# Fitting a nanobody to a single-stranded DNA-binding protein

A surface that mixes exposed hydrophobic side chains with charges and backbone polar groups poses an awkward problem: a binder has to cover the greasy parts without leaving the polar ones buried and unpaired. Here that surface belonged to a single-stranded DNA-binding protein from Bacteroidota, and the binder was a nanobody. All structures and binding effects were computed with a model rather than measured.

Target sequence: MRGMNRVMLVGNLGKDPEVKILGDGISVARIQLATTEVFRDKDGTAKADTQWHTVIFWRGLAELAGKYLRKGSLVYVEGKMRYRKYEDKEGVMRYVAEVMANHLLMLDKRMSESKVDDSVEELLPF

Starting nanobody: QVQLQESGGGLVQAGGSLRLSCAASGNISSNTPMGWYRQAPGKEREFVAAILSGGITLYADSVKGRFTISRDNAKNTVYLQMNSLKPEDTAVYYCASDFIWYWGQGTQVTVSS

Co-folded model of the target and the binder:
Amino acid sequence: MRGMNRVMLVGNLGKDPEVKILGDGISVARIQLATTEVFRDKDGTAKADTQWHTVIFWRGLAELAGKYLRKGSLVYVEGKMRYRKYEDKEGVMRYVAEVMANHLLMLDKRMSESKVDDSVEELLPF
Amino acid sequence: QVQLQESGGGLVQAGGSLRLSCAASGNISSNTPMGWYRQAPGKEREFVAAILSGGITLYADSVKGRFTISRDNAKNTVYLQMNSLKPEDTAVYYCASDFIWYWGQGTQVTVSS
């Protein structure tokens, strides 16, 4: 066994997905996903712990995320944690933790396309 | 490539039961998250139930307590047991994995009053 790296999240999008098409035509999408857990403290008072996760989708999943997800969408995502760094255009080193998703399920009632008439149907021919 | 085949639909009286099956072929693992969705005439397709990794299940509020999703990993099949059916449950039912937005032909469920 070499190890295990798996993340499973159920939560809501904090904003619309950010979608980019790279120079070779590959789609990538990024969402900000909120998970909220409720617990009681020592006094019995209900408390909420909300954590934010950056989730990355590639190729077909990126196209589906861009087509169907929007702020507030309730989803299940599954993938693996990745930690990376990069230098921004101002020369500042940035450190990120991301979930590289390989599974996505929509869990809310809204299954319509996020934007009307963007002709995204031609991007999802299956 | 994954192919999904729904079956088990039909005509049933209100209060009755049906069991839908979704047989999967191709490269789908026993832990692949699977969902059931439905589309009534003139309405958008909506989420019904999901079975996740580790056997965790989720349900739309409209079907909680009446529908049960399960899977048989040996047969690569996901089931939707539908009890206490109502006319409002009339729809074409589709199963899907997260890679597949192809909604095949689905299986028609019609609940008469």
């Amino acid at each position: 066994m070499r190890g295990m790296n798996r993340v499973m999240l159920v939560g809501n999008l904090g904003k619309d997905p950010e979608v980019k098409i790279l120079g070779d035509g590959i789609s990538v999408a990024r969402i900000q996903l909120a998970t909220t857990e409720v617990f009681r403290d020592k006094d019995g008072t209900a408390k909420a712990d909300t954590q934010w996760h950056t989730v990355i989708f590639w190729r077909g999943l990126a196209e589906l995320a861009g087509k169907y997800l929007r702020k507030g969408s309730l989803v299940y995502v599954e993938g693996k944690m990745r930690y990376r760094k990069y230098e921004d255009k101002e020369g500042v080193m940035r450190y990120v933790a991301e979930v590289m998703a390989n599974h996505l399920l929509m869990l809310d009632k809204r299954m319509s396309e996020s934007k009307v008439d963007d002709s995204v149907e031609e991007l999802l021919p299956f | 490539q994954v192919q999904l085949q729904e079956s088990g639909g039909g005509l049933v009286q209100a209060g009755g039961s049906l069991r839908l099956s979704c047989a999967a072929s191709g490269n789908i693992s026993s832990n692949t998250p699977m969902g059931w969705y439905r589309q009534a005439p003139g309405k958008e397709r909506e989420f019904v139930a999901a079975i996740l990794s580790g056997g965790i299940t989720l349900y739309a509020d409209s079907v909680k307590g009446r529908f049960t999703i399960s899977r048989d990993n040996a047969k690569n099949t996901v089931y939707l047991q539908m009890n206490s059916l109502k006319p409002e449950d009339t729809a074409v039912y589709y199963c899907a994995s997260d890679f597949i937005w192809y909604w095949g032909q689905g299986t028609q469920v019609t609940v008469s009053s």

Numbering runs sequentially along each chain and follows no antibody scheme. The site centred on the target's strand residues Tyr76, Glu78 and His103 to Met106, flanked by a helix bearing Leu64 and a loop beginning at Leu107. Each mutant was made from the template, meaning the best nanobody up to that point.

## CDR2 and CDR1 at the strands and adjoining loop

Ser53Ile replaced a CDR2 serine that hydrogen-bonded to the target's Glu78. Predicted binding was far weaker, and the nanobody could not be placed with confidence. Isoleucine has no hydroxyl to offer a carboxylate, and its bulk may have compounded the loss.

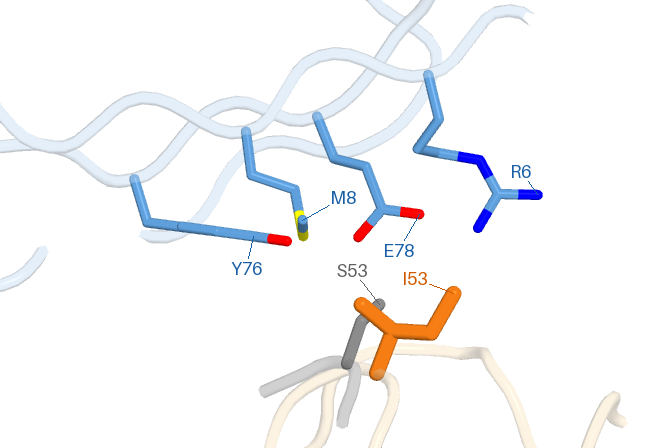
Ser53Ile, with the old side chain in gray, the new one in orange, and target Arg6, Met8, Tyr76 and Glu78 in blue. These views use one predicted model apiece and draw its polar contacts as dashes; some don't hold up in repeat predictions, and the text doesn't count them.

Leu58Asp changed a CDR2 residue that rested against target Leu107. This mutant came out far behind in the prediction, with no reliable docking. A charge beside that leucine probably cost desolvation energy while giving up a hydrophobic contact.

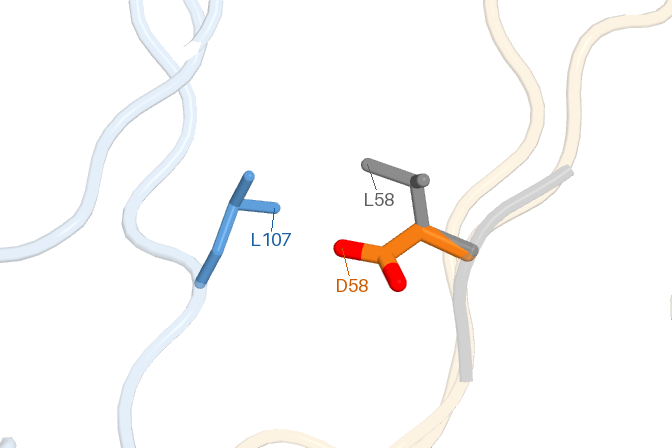
Leu58Asp, laid onto the template's pose, beside target Leu107.

Pro33Phe+Met34Leu+Tyr102Val altered CDR1 and CDR3 together. Pro33 lay against target Tyr76, His103 and Leu105, Met34 grazed Leu105, and Tyr102 had no consistent partner. The result was a much poorer predicted binder, without a trustworthy pose. Phenylalanine may have been too large for the proline's niche, though its effect was not isolated.

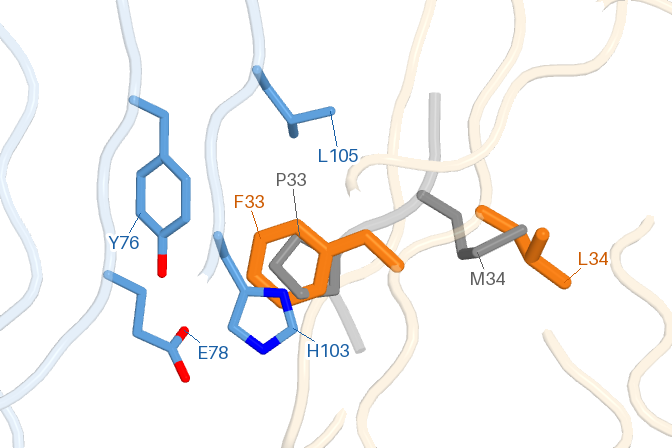
Pro33Phe+Met34Leu with target Tyr76, Glu78, His103 and Leu105.

Pro33Ala+Leu58Gly+Tyr102Val changed the same proline and unengaged tyrosine, along with the leucine that met target Leu107. Predicted binding was weaker and the placement uncertain. Trimming both packing residues plausibly removed useful nonpolar surface, but the three substitutions could not be told apart.

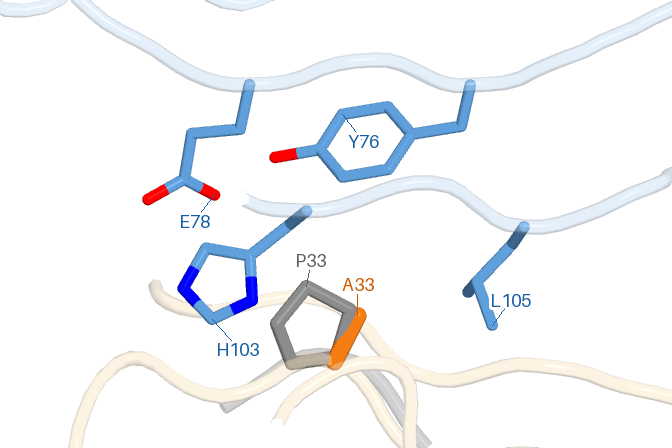
Pro33Ala, overlaid on the template's pose, with target Tyr76, Glu78, His103 and Leu105.

## CDR3 between helix and strand

Trp101Val shrank a CDR3 side chain that leaned on Leu64 of the target helix. Predicted binding was essentially unchanged, and the starting design stayed as the template. Valine only brushed Leu64, suggesting that the large ring had contributed little in this setting.

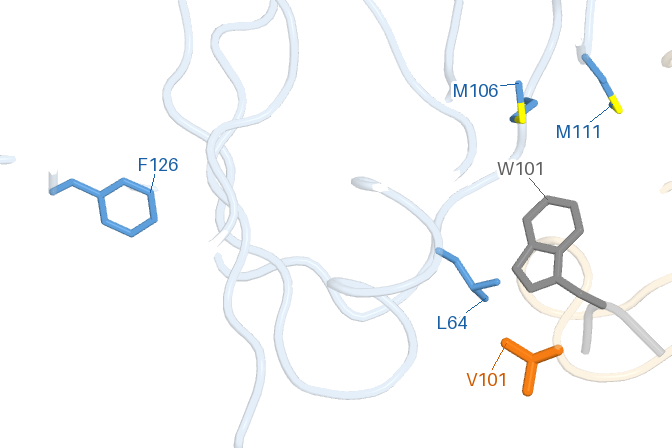
Trp101Val with target Leu64, Met106, Met111 and Phe126.

Asp98Gly removed a CDR3 side chain that lay against target His103 and hydrogen-bonded to both that histidine and the Leu104 backbone. The mutant was predicted to bind better and became the template. Gly98 paired with Leu104 backbone to backbone. Elsewhere, the nanobody's Trp101 gained a hydrogen bond to the Leu104 backbone and contact with Leu105, while its framework Arg45 formed a main-chain hydrogen bond with target Met111. Losing the side chain probably let the loop settle closer to the strand.

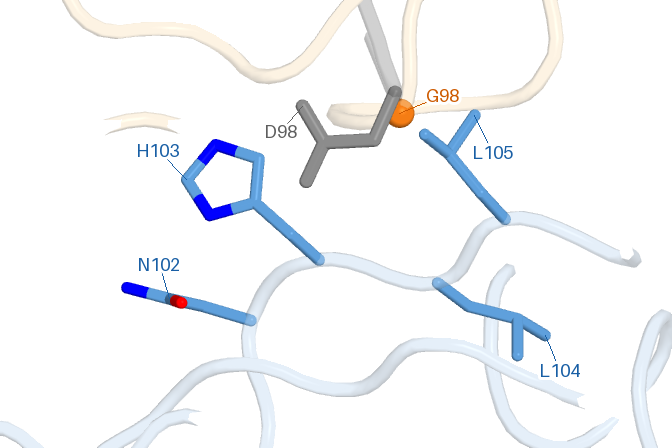
Asp98Gly with target Asn102, His103, Leu104 and Leu105.

Gly98Glu put a longer acid in place of the glycine now paired with target Leu104. It came out behind in the prediction. Glu98 hydrogen-bonded to target His103 and the pose shifted, bringing the nanobody's Phe99 against target Leu64 and Tyr68 and into backbone pairing with Leu104. The recent gains at Arg45 and Trp101 vanished, so a side chain here apparently prevented the seating that glycine allowed.

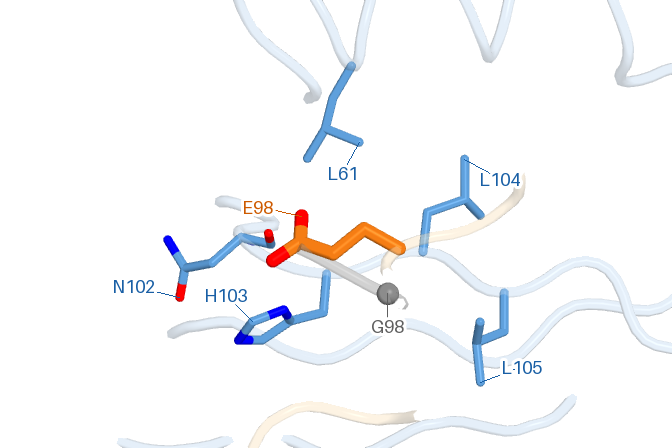
Gly98Glu with target Leu61 and Asn102 to Leu105.

## Around Tyr76, His103 and Leu105 of the target

In Leu52Asp+Trp101Phe+Tyr102Ile, the outgoing CDR2 leucine had covered target Tyr76. Trp101 had touched target Leu64, Leu105, Met106 and Met111 besides bonding to the Leu104 backbone, while Tyr102 had no regular contact. Predicted binding was much weaker, and no convincing complex emerged. A carboxylate against the tyrosine ring was one plausible cause, and loss of the indole's hydrogen-bond donor another.

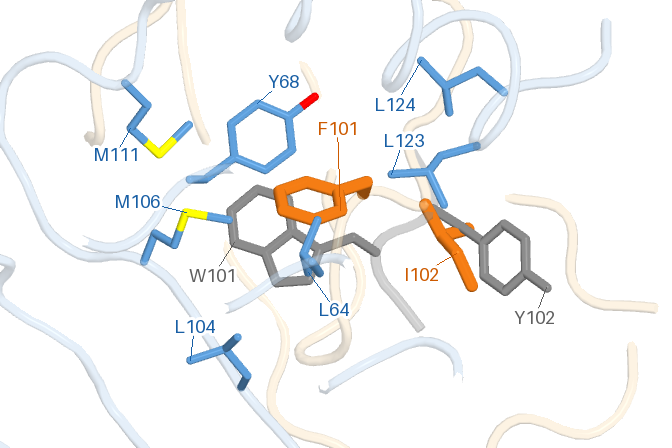
Trp101Phe+Tyr102Ile, laid onto the template's pose, with target residues including Leu64, Leu104, Met106 and Met111.

Leu52Trp changed only the residue lying on target Tyr76. It was a far poorer predicted binder, with no dependable placement. Hydrophobicity alone seemed insufficient, perhaps because the indole needed more room than was available.

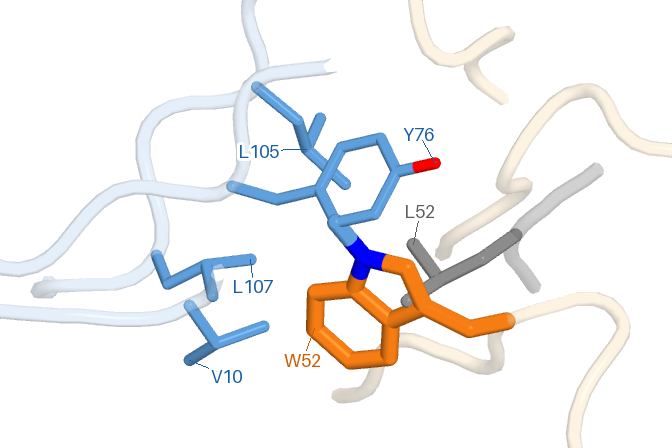
Leu52Trp with target Val10, Tyr76, Leu105 and Leu107.

Thr32Asn+Ser53Tyr+Gly98Arg replaced a CDR1 threonine that skimmed target His103, the serine bonded to Glu78, and the glycine paired with Leu104. The mutant was predicted to bind far worse and its pose was unresolved. Bulky residues at 53 and 98 could each have disrupted a close polar contact, as the earlier single substitutions suggested.

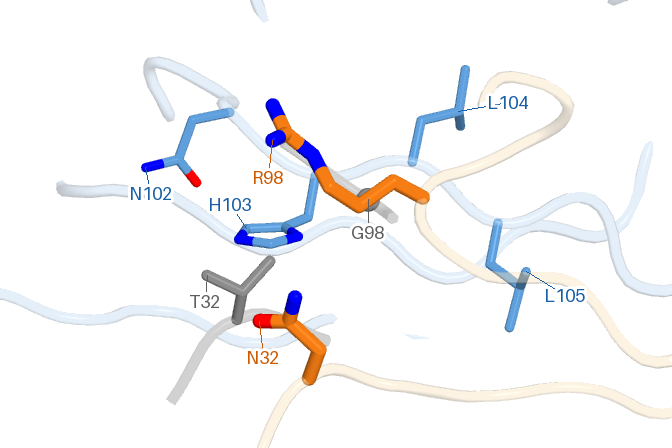
Thr32Asn+Gly98Arg with target Asn102, His103, Leu104 and Leu105.

Pro33His+Ser97Phe+Trp101Ile involved three neighbours of target Leu105: the proline that also met Tyr76 and His103, a CDR3 serine in glancing contact, and the tryptophan spanning helix and strand. This combination fell far behind in the prediction. With no credible pose to inspect, crowding around Leu105 was only a guess.

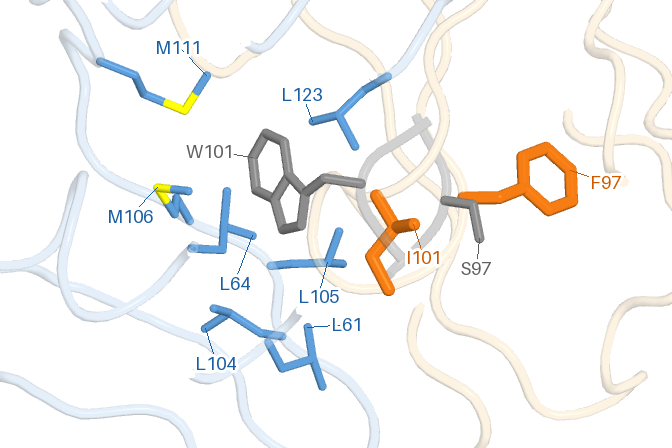
Ser97Phe+Trp101Ile, overlaid on the template's pose, with target residues including Leu64, Leu104, Leu105 and Met106.

Leu52Phe offered target Tyr76 an aromatic ring in place of leucine. Predicted binding was far weaker, again without a settled arrangement. Together with the tryptophan result, this suggested that position 52 had trouble accommodating a rigid, flat ring.

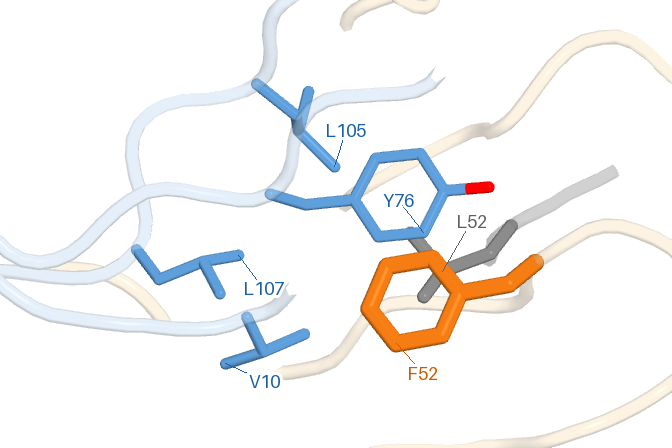
Leu52Phe with target Val10, Tyr76, Leu105 and Leu107.

## The CDR3 tip and its surroundings

Phe99Ala cut back a CDR3 residue that made only marginal contact with target Leu61, Asn102 and His103. The mutant came out ahead in the prediction and was carried forward. Alanine kept the same faint contacts, and the nanobody's Trp101 lost its packing against target Met111, so the contacts did not explain the gain. Possibly the loop sat more easily without a large, mostly idle ring.

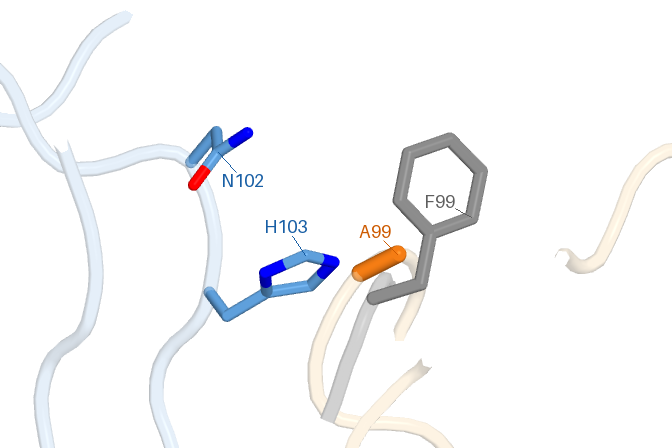
Phe99Ala with target Asn102 and His103.

Next came Leu52Ile+Ile100Tyr+Trp101Glu. Leu52 sat on target Tyr76, Ile100 had no lasting contact, and Trp101 touched target Leu64, Leu105 and Met106 while bonding to the Leu104 backbone. Predicted binding was stronger, and all three substitutions entered the template. Ile52 kept the Tyr76 contact and Tyr100 grazed target Leu61. Glu101 still lay against Leu64, but also made a salt bridge with Lys67 and a hydrogen bond to Tyr68 of the same helix, while framework Glu46 came against target Lys109. Engaging the helix's polar groups was an attractive explanation, although no mutant separated it from the other changes.

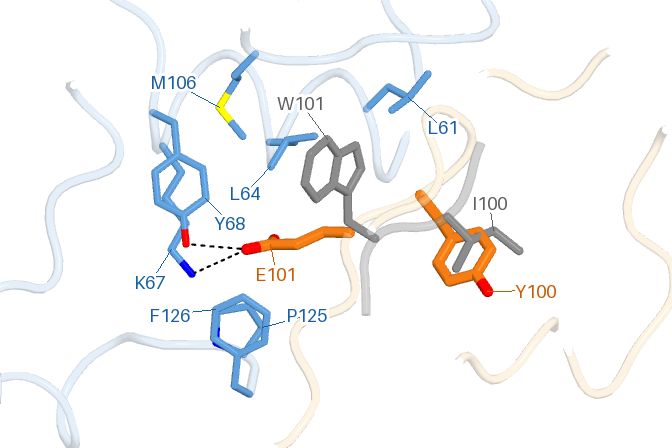
Ile100Tyr+Trp101Glu with target residues including Leu61, Leu64, Lys67 and Tyr68.

Ala99Phe restored the ring where alanine lightly touched target Leu61, Asn102 and His103. The revertant was predicted to bind worse. Its contacts were just as sparse and offered no explanation, but the preference for alanine had now held in two backgrounds.

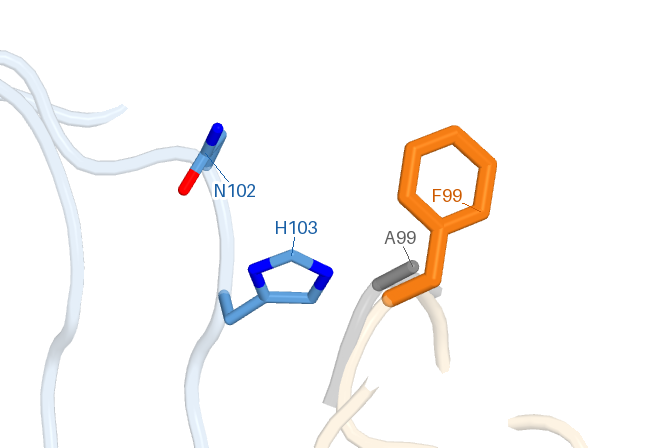
Ala99Phe with target Asn102 and His103.

## The loop bases and the central strands

Ser97Tyr enlarged a residue at the base of CDR3 that just reached target Leu104 and Leu105. It produced a much poorer predicted binder. The tyrosine found no stable partner and the nanobody shifted, bringing its Thr32 onto target His103 and its Leu58 onto Tyr76. Gly98 lost its backbone pairing, and Glu101 its links to Lys67 and Tyr68. The ring probably could not fit without displacing CDR3.

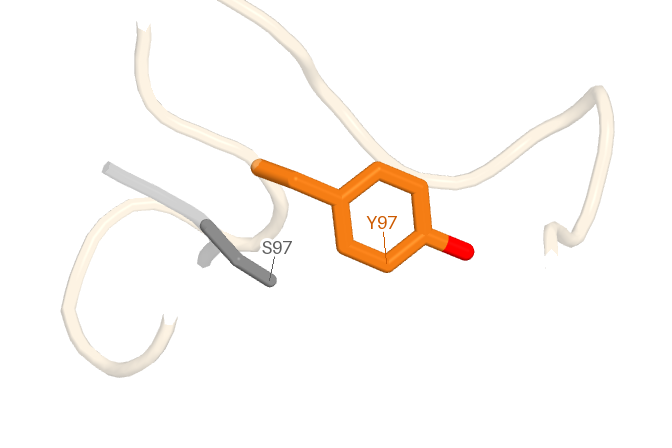
Ser97Tyr, with no target residue near enough to be drawn.

Asn31Thr+Gly35Met+Gly98Leu changed two CDR1 residues that brushed target Glu78 and Leu105 respectively, plus the glycine bonded to Leu104. Predicted binding was far weaker, with no well-defined complex. Adding bulk at either glycine might have held the nanobody off the strand, though the blame could not be apportioned.

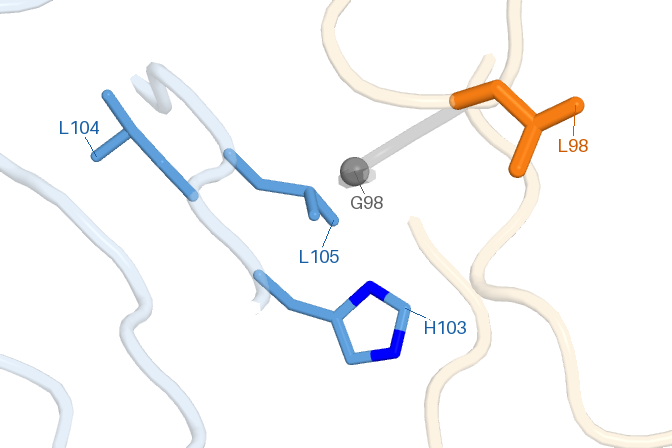
Gly98Leu with target His103, Leu104 and Leu105.

Pro33Tyr+Ser53Ala+Tyr102Ile replaced the proline nestled among target Tyr76, His103 and Leu105, the serine bonded to Glu78, and a tyrosine that now skimmed Phe126. The mutant finished far behind in the prediction and could not be docked reliably. An oversized ring at 33, the missing hydroxyl at 53, or both could have been responsible.

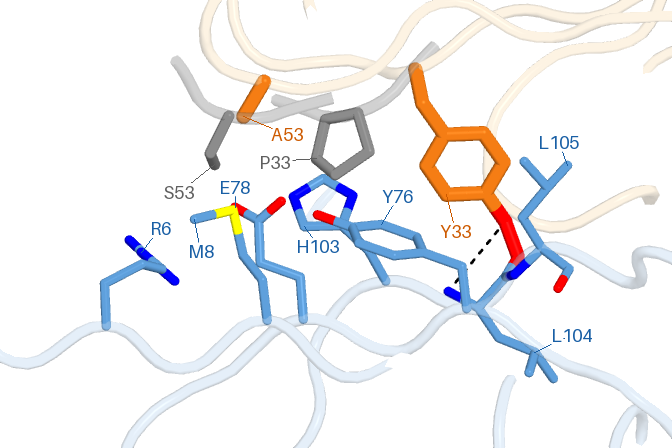
Pro33Tyr+Ser53Ala with target residues including Tyr76, Glu78, His103 and Leu105.

Gly35Gln added a side chain where CDR1 only just met target Leu105. It was predicted to bind much worse. Gln35 did press against Leu105 and hydrogen-bond to the target's Met106 backbone, but framework Tyr37 lost its packing with target Met111, and Arg45 its main-chain bond to that residue. The local gains apparently came at the price of a more valuable hold on the loop.

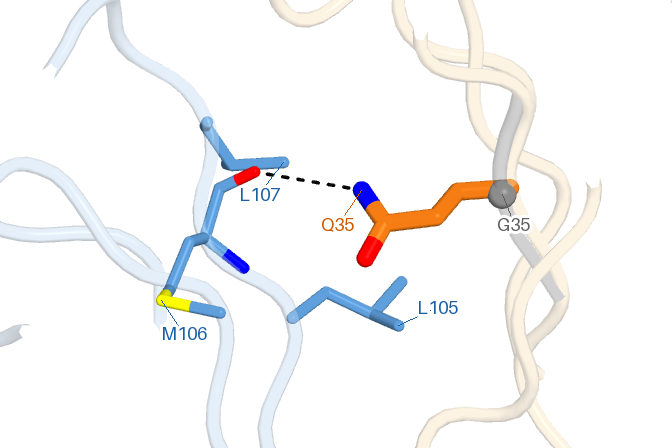
Gly35Gln with target Leu105, Met106 and Leu107.

## The interface as a whole

The best design carried Leu52Ile+Asp98Gly+Phe99Ala+Ile100Tyr+Trp101Glu. It was predicted to bind far better than the starting nanobody, with moderate confidence in the modelled interface.

Final nanobody: QVQLQESGGGLVQAGGSLRLSCAASGNISSNTPMGWYRQAPGKEREFVAAIISGGITLYADSVKGRFTISRDNAKNTVYLQMNSLKPEDTAVYYCASGAYEYWGQGTQVTVSS

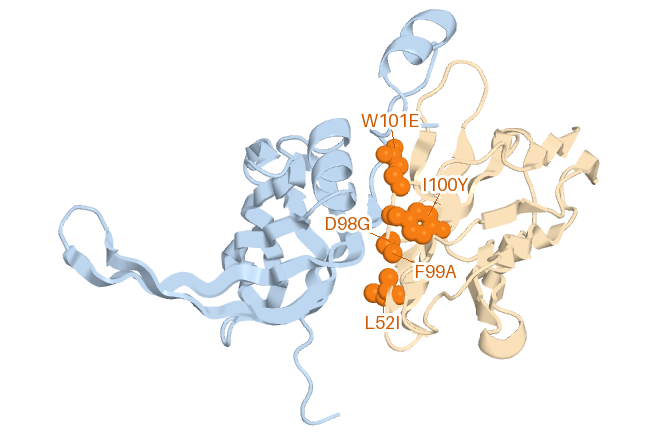
The final complex, with the target in pale blue, the nanobody in pale orange, and side chains that differ from the start as orange spheres.

The predictions favored a binder that lay close along the target's strands. That meant glycine at 98, pairing with the Leu104 backbone, and small residues at 35, 97 and 99. Compact nonpolar side chains covered the hydrophobic patch: Pro33 on target Tyr76, His103 and Leu105, leucine or isoleucine at 52 on Tyr76, and Leu58 on Leu107. Polar partners sat at the margins, with Ser53 meeting target Glu78 and Glu101 meeting Lys67 and Tyr68, although that glutamate was favored only as part of a combination.

The framework carried the rest. Its Tyr37, Glu44, Arg45, Glu46, Phe47 and Trp103 lined the target from Met106 to Ser112, though none was tested by substitution. The predictions disfavored aromatic rings at 52, 97 and 99, an acid at 58 or 98, isoleucine at 53, and every combination that replaced Pro33. They also argued against added bulk that made a local contact while breaking backbone pairing elsewhere.